Tuning a minibinder against a cyclic nucleotide-binding protein

The starting design is a 66-residue minibinder with no dependable predicted placement on its target, a cyclic nucleotide-binding domain-containing protein from Capnocytophaga canimorsus. All structures and binding outcomes here come from computation, and none has been measured.

Target sequence: MKASEFLKENGFSQDTIEKILQCGKVILLKKGEFFLRENQVSHNIGFVLNGLLYSYYTDREAVKRIYRFYYQPRYHLMLDYESFLENTPSSLNIEVLEDAEVFLLERAVFDEIYLEVPEFARLYQQEISQMLVRTLRIIRVFQSGSTHERLRLLKQTCPELFLKVPYSYLASYLGIHRNTFTELLKKV

Starting binder: MPDHVKSVVLDFGSGRIEVVLIYRGREYIFDFKEKYLDEVKELVKEYGDDAAELKRQLEALERRQQ

Modelled complex:
């Protein structure tokens, strides 16, 4: 979707849409490119317009630990919250998994618009709230003792991930071998 | 570093699109009016694996907007 259509669907007036667009940018990112890299201070907040991105950190054993997936129509808000709030280097990478278009706002622009534009504050708060709910569901998934229960619970509570995300990435996310994932998925 | 499209950015404040292409180890920068966004996207999609041809196509589009 275009950036203007995204804002219109989120209840922005045309006058407000024009103002916000003039402060922002759309970037086109190819698979394997980064919206955010570890150890960089985040200067931007992003909204996925189309495509698929994911965040991860690299653990002490050099293993990627997948943190979140970002796509439309929900869960499209991209930032490292800790880095953003504390103005510290990011602990996360946000990498493109499927070619994407992203609407960007610089941090200073975000701060002004958040204070001055009620529709934007509402959009941001709605996305934060939805991210919190997803995080709480994911915590329950990872508290499950068996890989079978983790897969079953993830499919039950976050079914859209199975429509949006390649199975190899979901298997990695859950800590399940690819072959086992496929067999378990048939039973749920 | 292999040839690739480094970035495609639409800046709404300026009304301009910037395309940065890495070709044979050098950066080539192209600038278009916003109204050409769909054409730029099509060229990058069609010729993204052929940087020499993409460069020619972007140059042609840039001349056309003159």
């Amino acid at each position: 979707m275009k950036a203007s259509e995204f804002l219109k669907e989120n209840g922005f007036s045309q006058d407000t849409i024009e103002k916000i667009l003039q402060c922002g940018k759309v970037i086109l990112l190819k698979k394997g490119e980064f919206f955010l890299r570890e150890n960089q201070v985040s200067h931007n907040i992003g909204f996925v317009l189309n495509g698929l991105l994911y965040s991860y950190y690299t653990d002490r054993e050099a293993v990627k630990r997948i943190y979140r997936f970002y796509y439309q129509p929900r869960y499209h808000l991209m930032l490292d919250y800790e880095s953003f709030l504390e103005n510290t280097p990011s602990s996360l990478n946000i990498e493109v998994l499927e070619d994407a278009e992203v609407f960007l706002l610089e941090r200073a622009v975000f701060d002004e618009i958040y204070l001055e534009v009620p529709e934007f504050a509402r959009l941001y708060q709605q996305e934060i709230s939805q991210m919190l709910v997803r995080t709480l569901r994911i915590i329950r998934v990872f508290q499950s003792g068996s890989t079978h229960e983790r897969l079953r619970l993830l499919k039950q509570t976050c079914p859209e991930l199975f429509l949006k995300v390649p199975y190899s990435y979901l298997a990695s996310y859950l800590g399940i071998h690819r072959n086992t994932f496929t067999e378990l998925l048939k039973k749920v | 570093m292999p040839d690739h499209v480094k970035s495609v950015v639409l800046d709404f404040g300026s009304g301009r699109i910037e395309v940065v292409l890495i070709y044979r180890g050098r950066e080539y920068i192209f600038d278009f009016k916003e109204k050409y966004l769909d054409e730029v996207k099509e060229l990058v999609k069609e010729y993204g694996d052929d940087a020499a041809e993409l460069k020619r196509q972007l140059e042609a589009l840039e001349r056309r907007q003159q």

Each design makes one or more replacements in the template, meaning the best binder so far, and is compared with it.

Design 1. Problem: Is the V9I design a better binder, a worse one, or equivalent? Solution: About equivalent, by prediction. Isoleucine adds one carbon to this site in the binder's first strand and keeps valine's strand-friendly branching. Neither version docks convincingly, and the template stays.

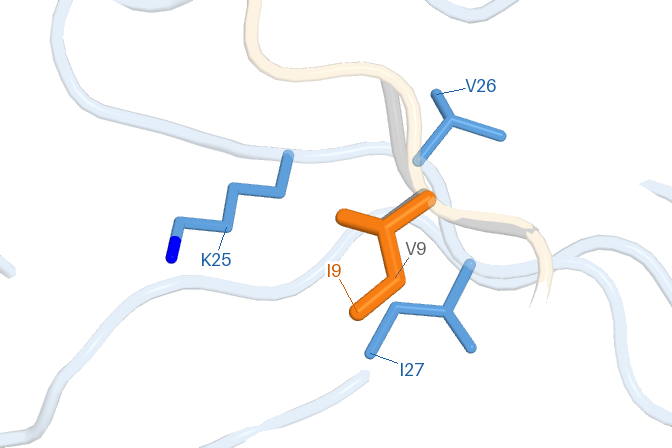
V9I near target K25, V26 and I27, with the old side chain gray, the new one orange and target residues blue. These views use one predicted model apiece and draw its polar contacts as dashes; only those that persist from model to model count as bonds in the text.

Design 2. Problem: Is predicted binding impaired by V8W? Solution: Yes, it is impaired, and V8 stays. A bulky tryptophan replaces a compact valine in the first strand. It may be hard to accommodate, but there are no trustworthy contacts to test that idea against.

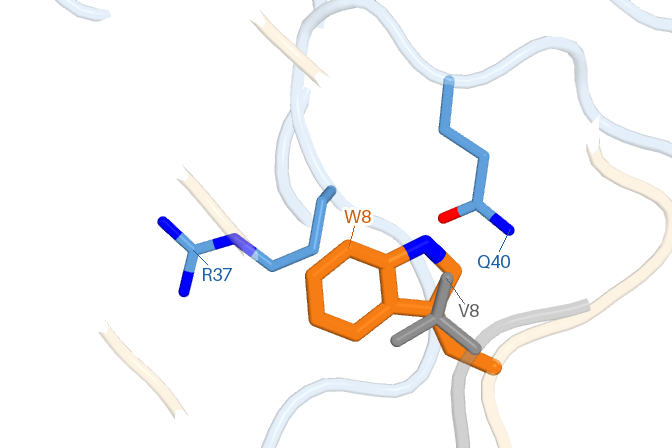
V8W with target R37 and Q40, the old binder overlaid on the new pose.

Design 3. Problem: V9F, keep or toss? Solution: Toss, because modelled binding worsens. This strand position tolerates isoleucine but fares worse with phenylalanine, perhaps preferring a side chain that branches next to the backbone. The binder's placement remains uncertain, so contacts cannot confirm this.

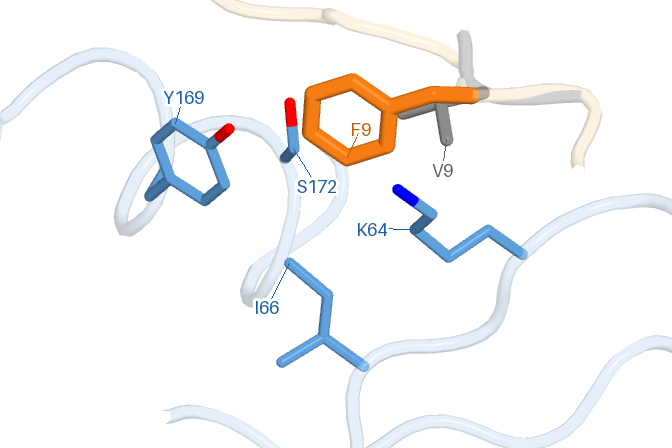
V9F with target K64, I66, Y169 and S172, the old binder overlaid on the new pose.

Design 4. Problem: Would swapping the template for the V5K, V9Y and G48Q design improve our hit? Solution: No, it is a predicted setback. The first strand gains a charge and an aromatic ring, while a loop loses a flexible glycine. Tyrosine echoes the phenylalanine just tried, but with three replacements and no reliable docking, none can be singled out.

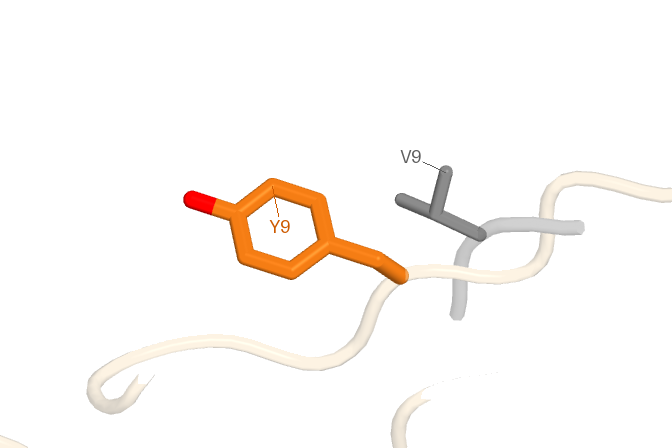
V9Y, with the old binder overlaid on the new pose and no target residue near enough to draw.

Design 5. Problem: Should V8A go into the affinity-maturation round? Solution: No, it seems to undermine computed binding. There is still no settled interface to inspect. Since both alanine and tryptophan do worse than valine, this position may need a medium-sized side chain that favors a strand.

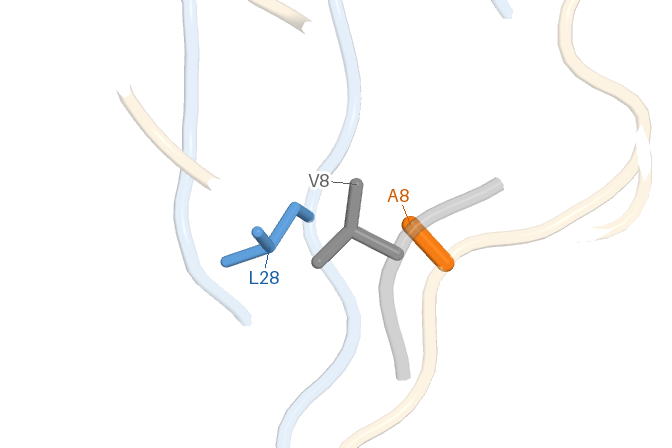
V8A beside target L28.

Design 6. Problem: Does combining V8L, V9T and L10E enhance binding? Solution: No, it reduces predicted binding, and the template stands. Leucine keeps position 8 hydrophobic, while threonine and glutamate make the first strand more polar. Losing nonpolar surface could hurt, though the uncertain pose leaves the cause open.

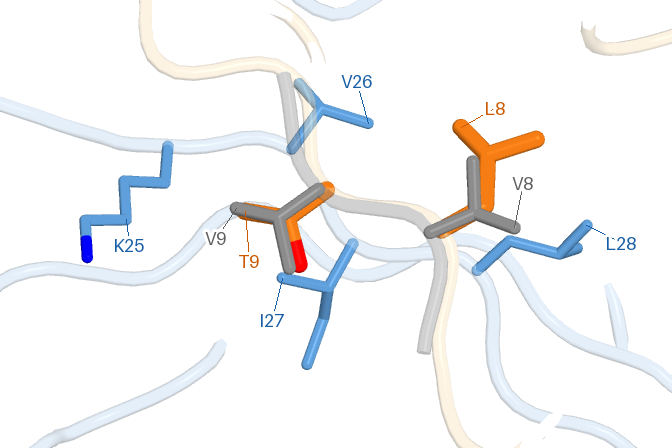
V9T and V8L alongside target K25, V26, I27 and L28.

Design 7. Problem: Does K6R make the binder better, worse, or equivalent? Solution: Roughly equivalent in the model. Arginine preserves the positive charge at this first-strand site, which may be why little changes. The binder still finds no definite seat, and K6 is retained.

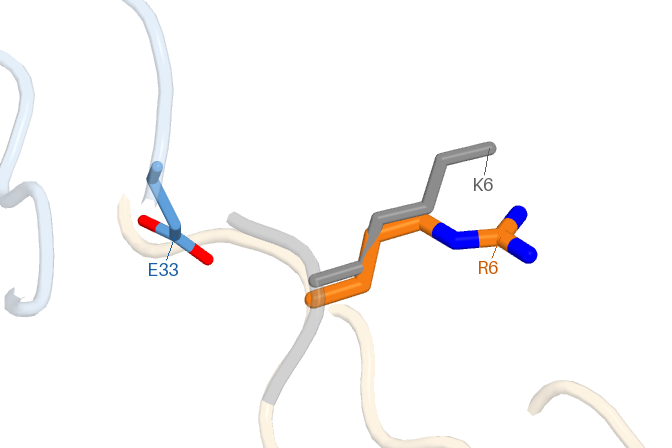
K6R with target E33.

Design 8. Problem: Does L37F impair binding? Solution: Not at all, predicted binding is greatly enhanced, and this becomes the template. The binder now has a credible pose, with F37 in its first helix resting against target V26. The ring plausibly covers that hydrophobic side chain better than leucine can. In this pose the binder's first strand pairs with a target strand, forming backbone hydrogen bonds from V8 to target L28 and from L10 to target V26.

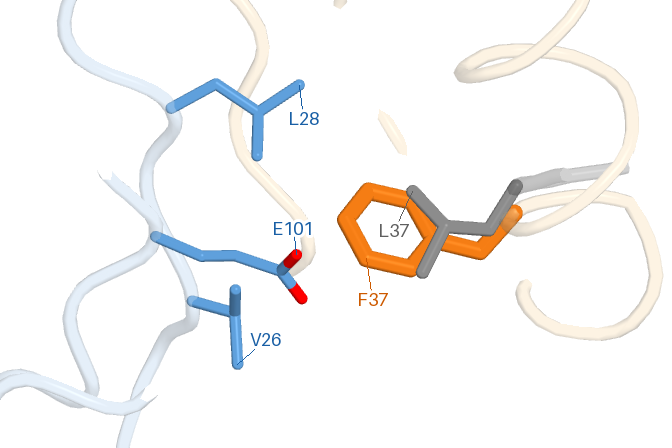
L37F with target V26, L28 and E101.

Design 9. Problem: Keep or toss F12Y? Solution: Either, as computed binding is about the same, so the template keeps F12. That loop phenylalanine nestles among target A3, L21, K25, V26 and F103, and its backbone hydrogen-bonds to that of target G24. Tyrosine retains all of this except the K25 contact, and a salt bridge appears between binder D3 and target K30. The shared ring seems to do the work, with the hydroxyl merely tolerated.

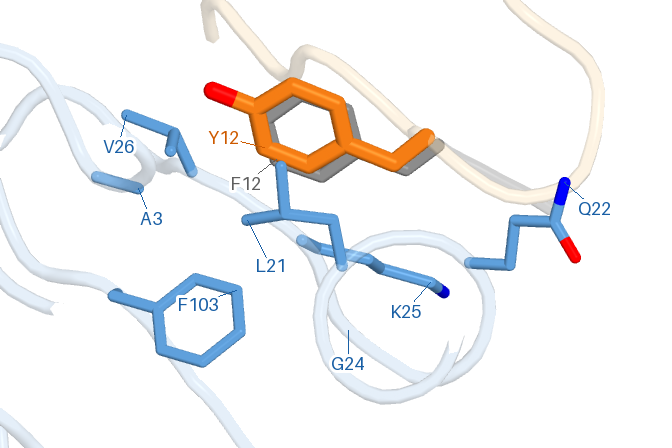
F12Y among target A3, L21, G24, K25, V26 and F103.

Design 10. Problem: Would adopting L10K, D11E and F12L improve on the template? Solution: No, the model predicts a large setback. In the template, L10 pairs with target V26, D11 leans on target K25, and F12 occupies the hydrophobic patch. After the replacements, the binder can no longer be placed reliably. Losing the ring is a plausible cause, but the new lysine or the longer acid could also contribute.

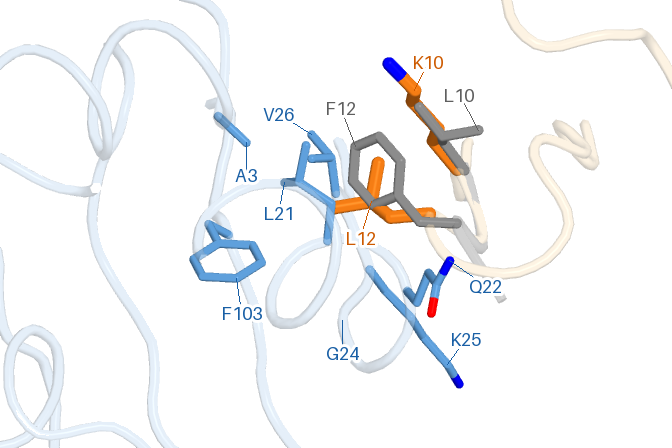
F12L and L10K with target A3, L21, K25, V26 and F103.

Design 11. Problem: Does F12S belong in the affinity-maturation round? Solution: No, it sharply undermines predicted binding. Of phenylalanine's partners, the small, polar serine reaches only target L21, and the backbone bond to target G24 disappears. New packing between binder L10 and target V26 does not make up the loss. Together with the tyrosine result, this suggests that the patch needs a large ring to fill it.

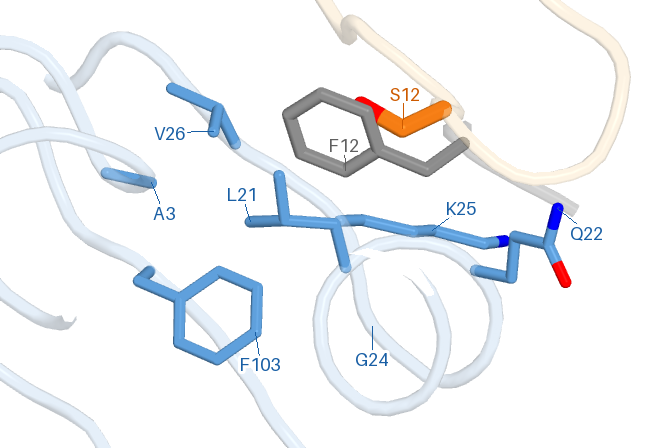
F12S with target A3, L21, G24, K25, V26 and F103.

Design 12. Problem: Do V8L, D11Q and F37H together enhance binding? Solution: No, modelled binding falls steeply. The template's V8, D11 and F37 touch target L28, K25 and V26 respectively, whereas this design has no dependable pose. A smaller, more polar histidine may suit V26 poorly, but reshaping position 8 and removing the charge at 11 are also suspects. None is carried forward.

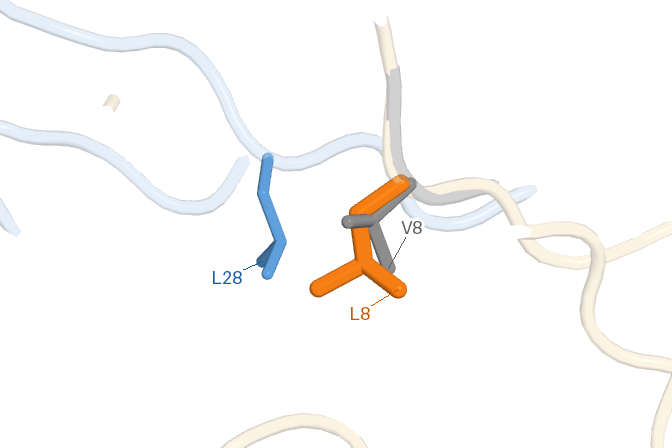
V8L beside target L28, the variant overlaid on the earlier design's pose.

Design 13. Problem: How does K41N compare with the template: better, worse, or equivalent? Solution: It is a far worse binder by prediction, so K41 stays. From the first helix, this lysine lies against target L28 and E101 and forms a salt bridge with the latter. Asparagine is shorter and neutral, and with it the docking becomes uncertain. Both reach and charge probably matter, although this replacement cannot separate them.

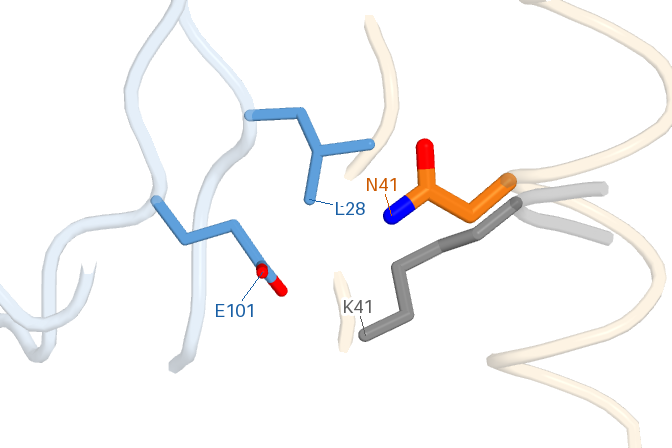
K41N with target L28 and E101.

Design 14. Problem: Is binding impaired by V5L, V9I and F37W? Solution: No, predicted binding is enhanced, and all three enter the template. W37 keeps the contact with target V26, adds target L28, and hydrogen-bonds to target E101, a bond that tryptophan's ring NH allows and phenylalanine cannot make. I9 sits against target K25 and I27, as valine did. Position 5 trades a backbone hydrogen bond to target K30 for a glancing contact with target E33. Elsewhere, binder V44 meets target L28, and target K30 gains a salt bridge with binder D49 while losing contact with binder M1. Tryptophan is an appealing explanation, but no design isolates it, so the gain belongs to the set.

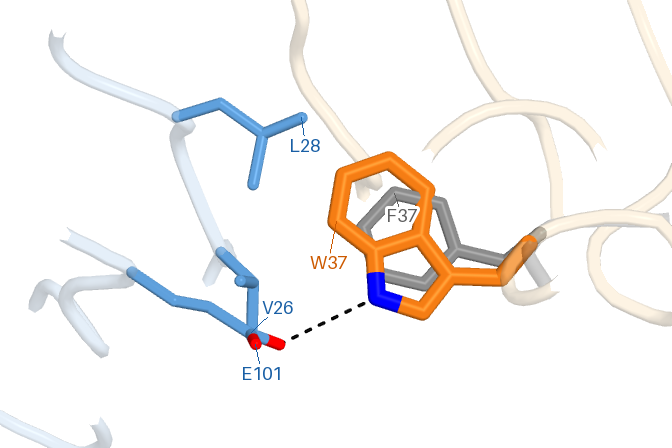
F37W with target V26, L28 and E101.

Design 15. Problem: L10Q, keep or toss? Solution: Toss, since computed binding worsens. Glutamine makes the same backbone hydrogen bond with target V26 as leucine, so the contacts do not explain the drop. Leucine's hydrophobic side chain may help support the binder's own strand. That would fit the losses in designs carrying glutamate or lysine here, though both include other replacements.

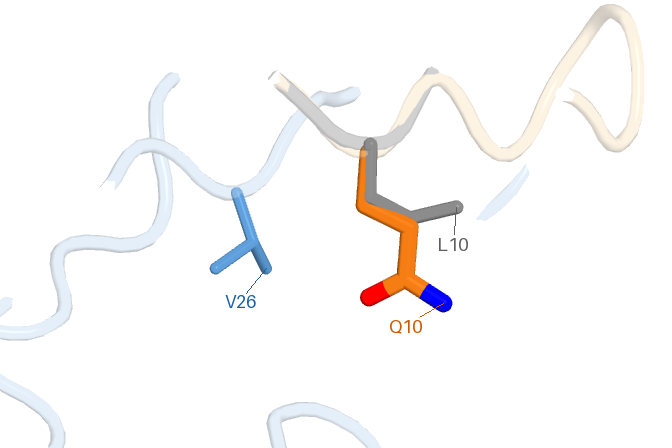
L10Q beside target V26.

The best overall is design 14, which carries V5L, V9I and L37W relative to the start. It is predicted to bind far better than the starting design, and its interface is modelled with confidence.

Final binder: MPDHLKSVILDFGSGRIEVVLIYRGREYIFDFKEKYWDEVKELVKEYGDDAAELKRQLEALERRQQ

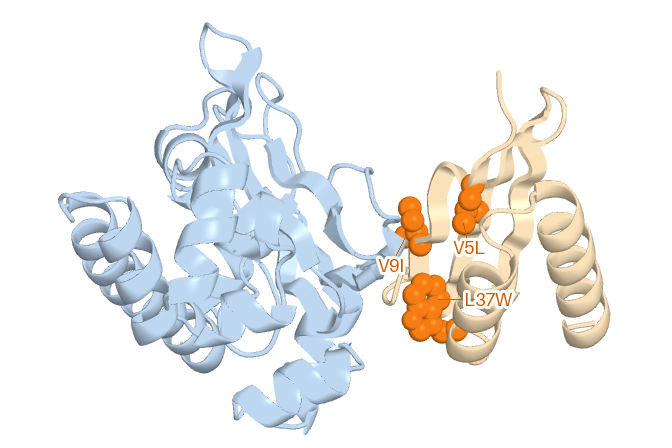
The final complex, with the target pale blue, the binder pale orange and side chains that differ from the start as orange spheres.

The predictions favor a binder that lays a strand along target K25 to L28 and covers the adjoining side chains with a helix. In that strand, binder V8 and L10 supply the backbone pairing, V8 also touches target L28, and I9 and D11 rest on target K25. Medium-sized hydrophobic residues appear to suit positions 8 to 10. Loop position 12 calls for phenylalanine or tyrosine against the patch around target A3, L21, V26 and F103.

On the helix, the predictions favor a large hydrophobic aromatic at 37, with tryptophan also able to bond to target E101, and a long, positive side chain at 41 for that same glutamate. Binder V44 adds cover over target L28, while acidic D38 and D49 pair with target K2 and K30. The models argue most strongly against short polar residues at 12 or 41. They also disfavor alanine or tryptophan at 8 and phenylalanine at 9, all tried only before the pose settled, and polar side chains at 10.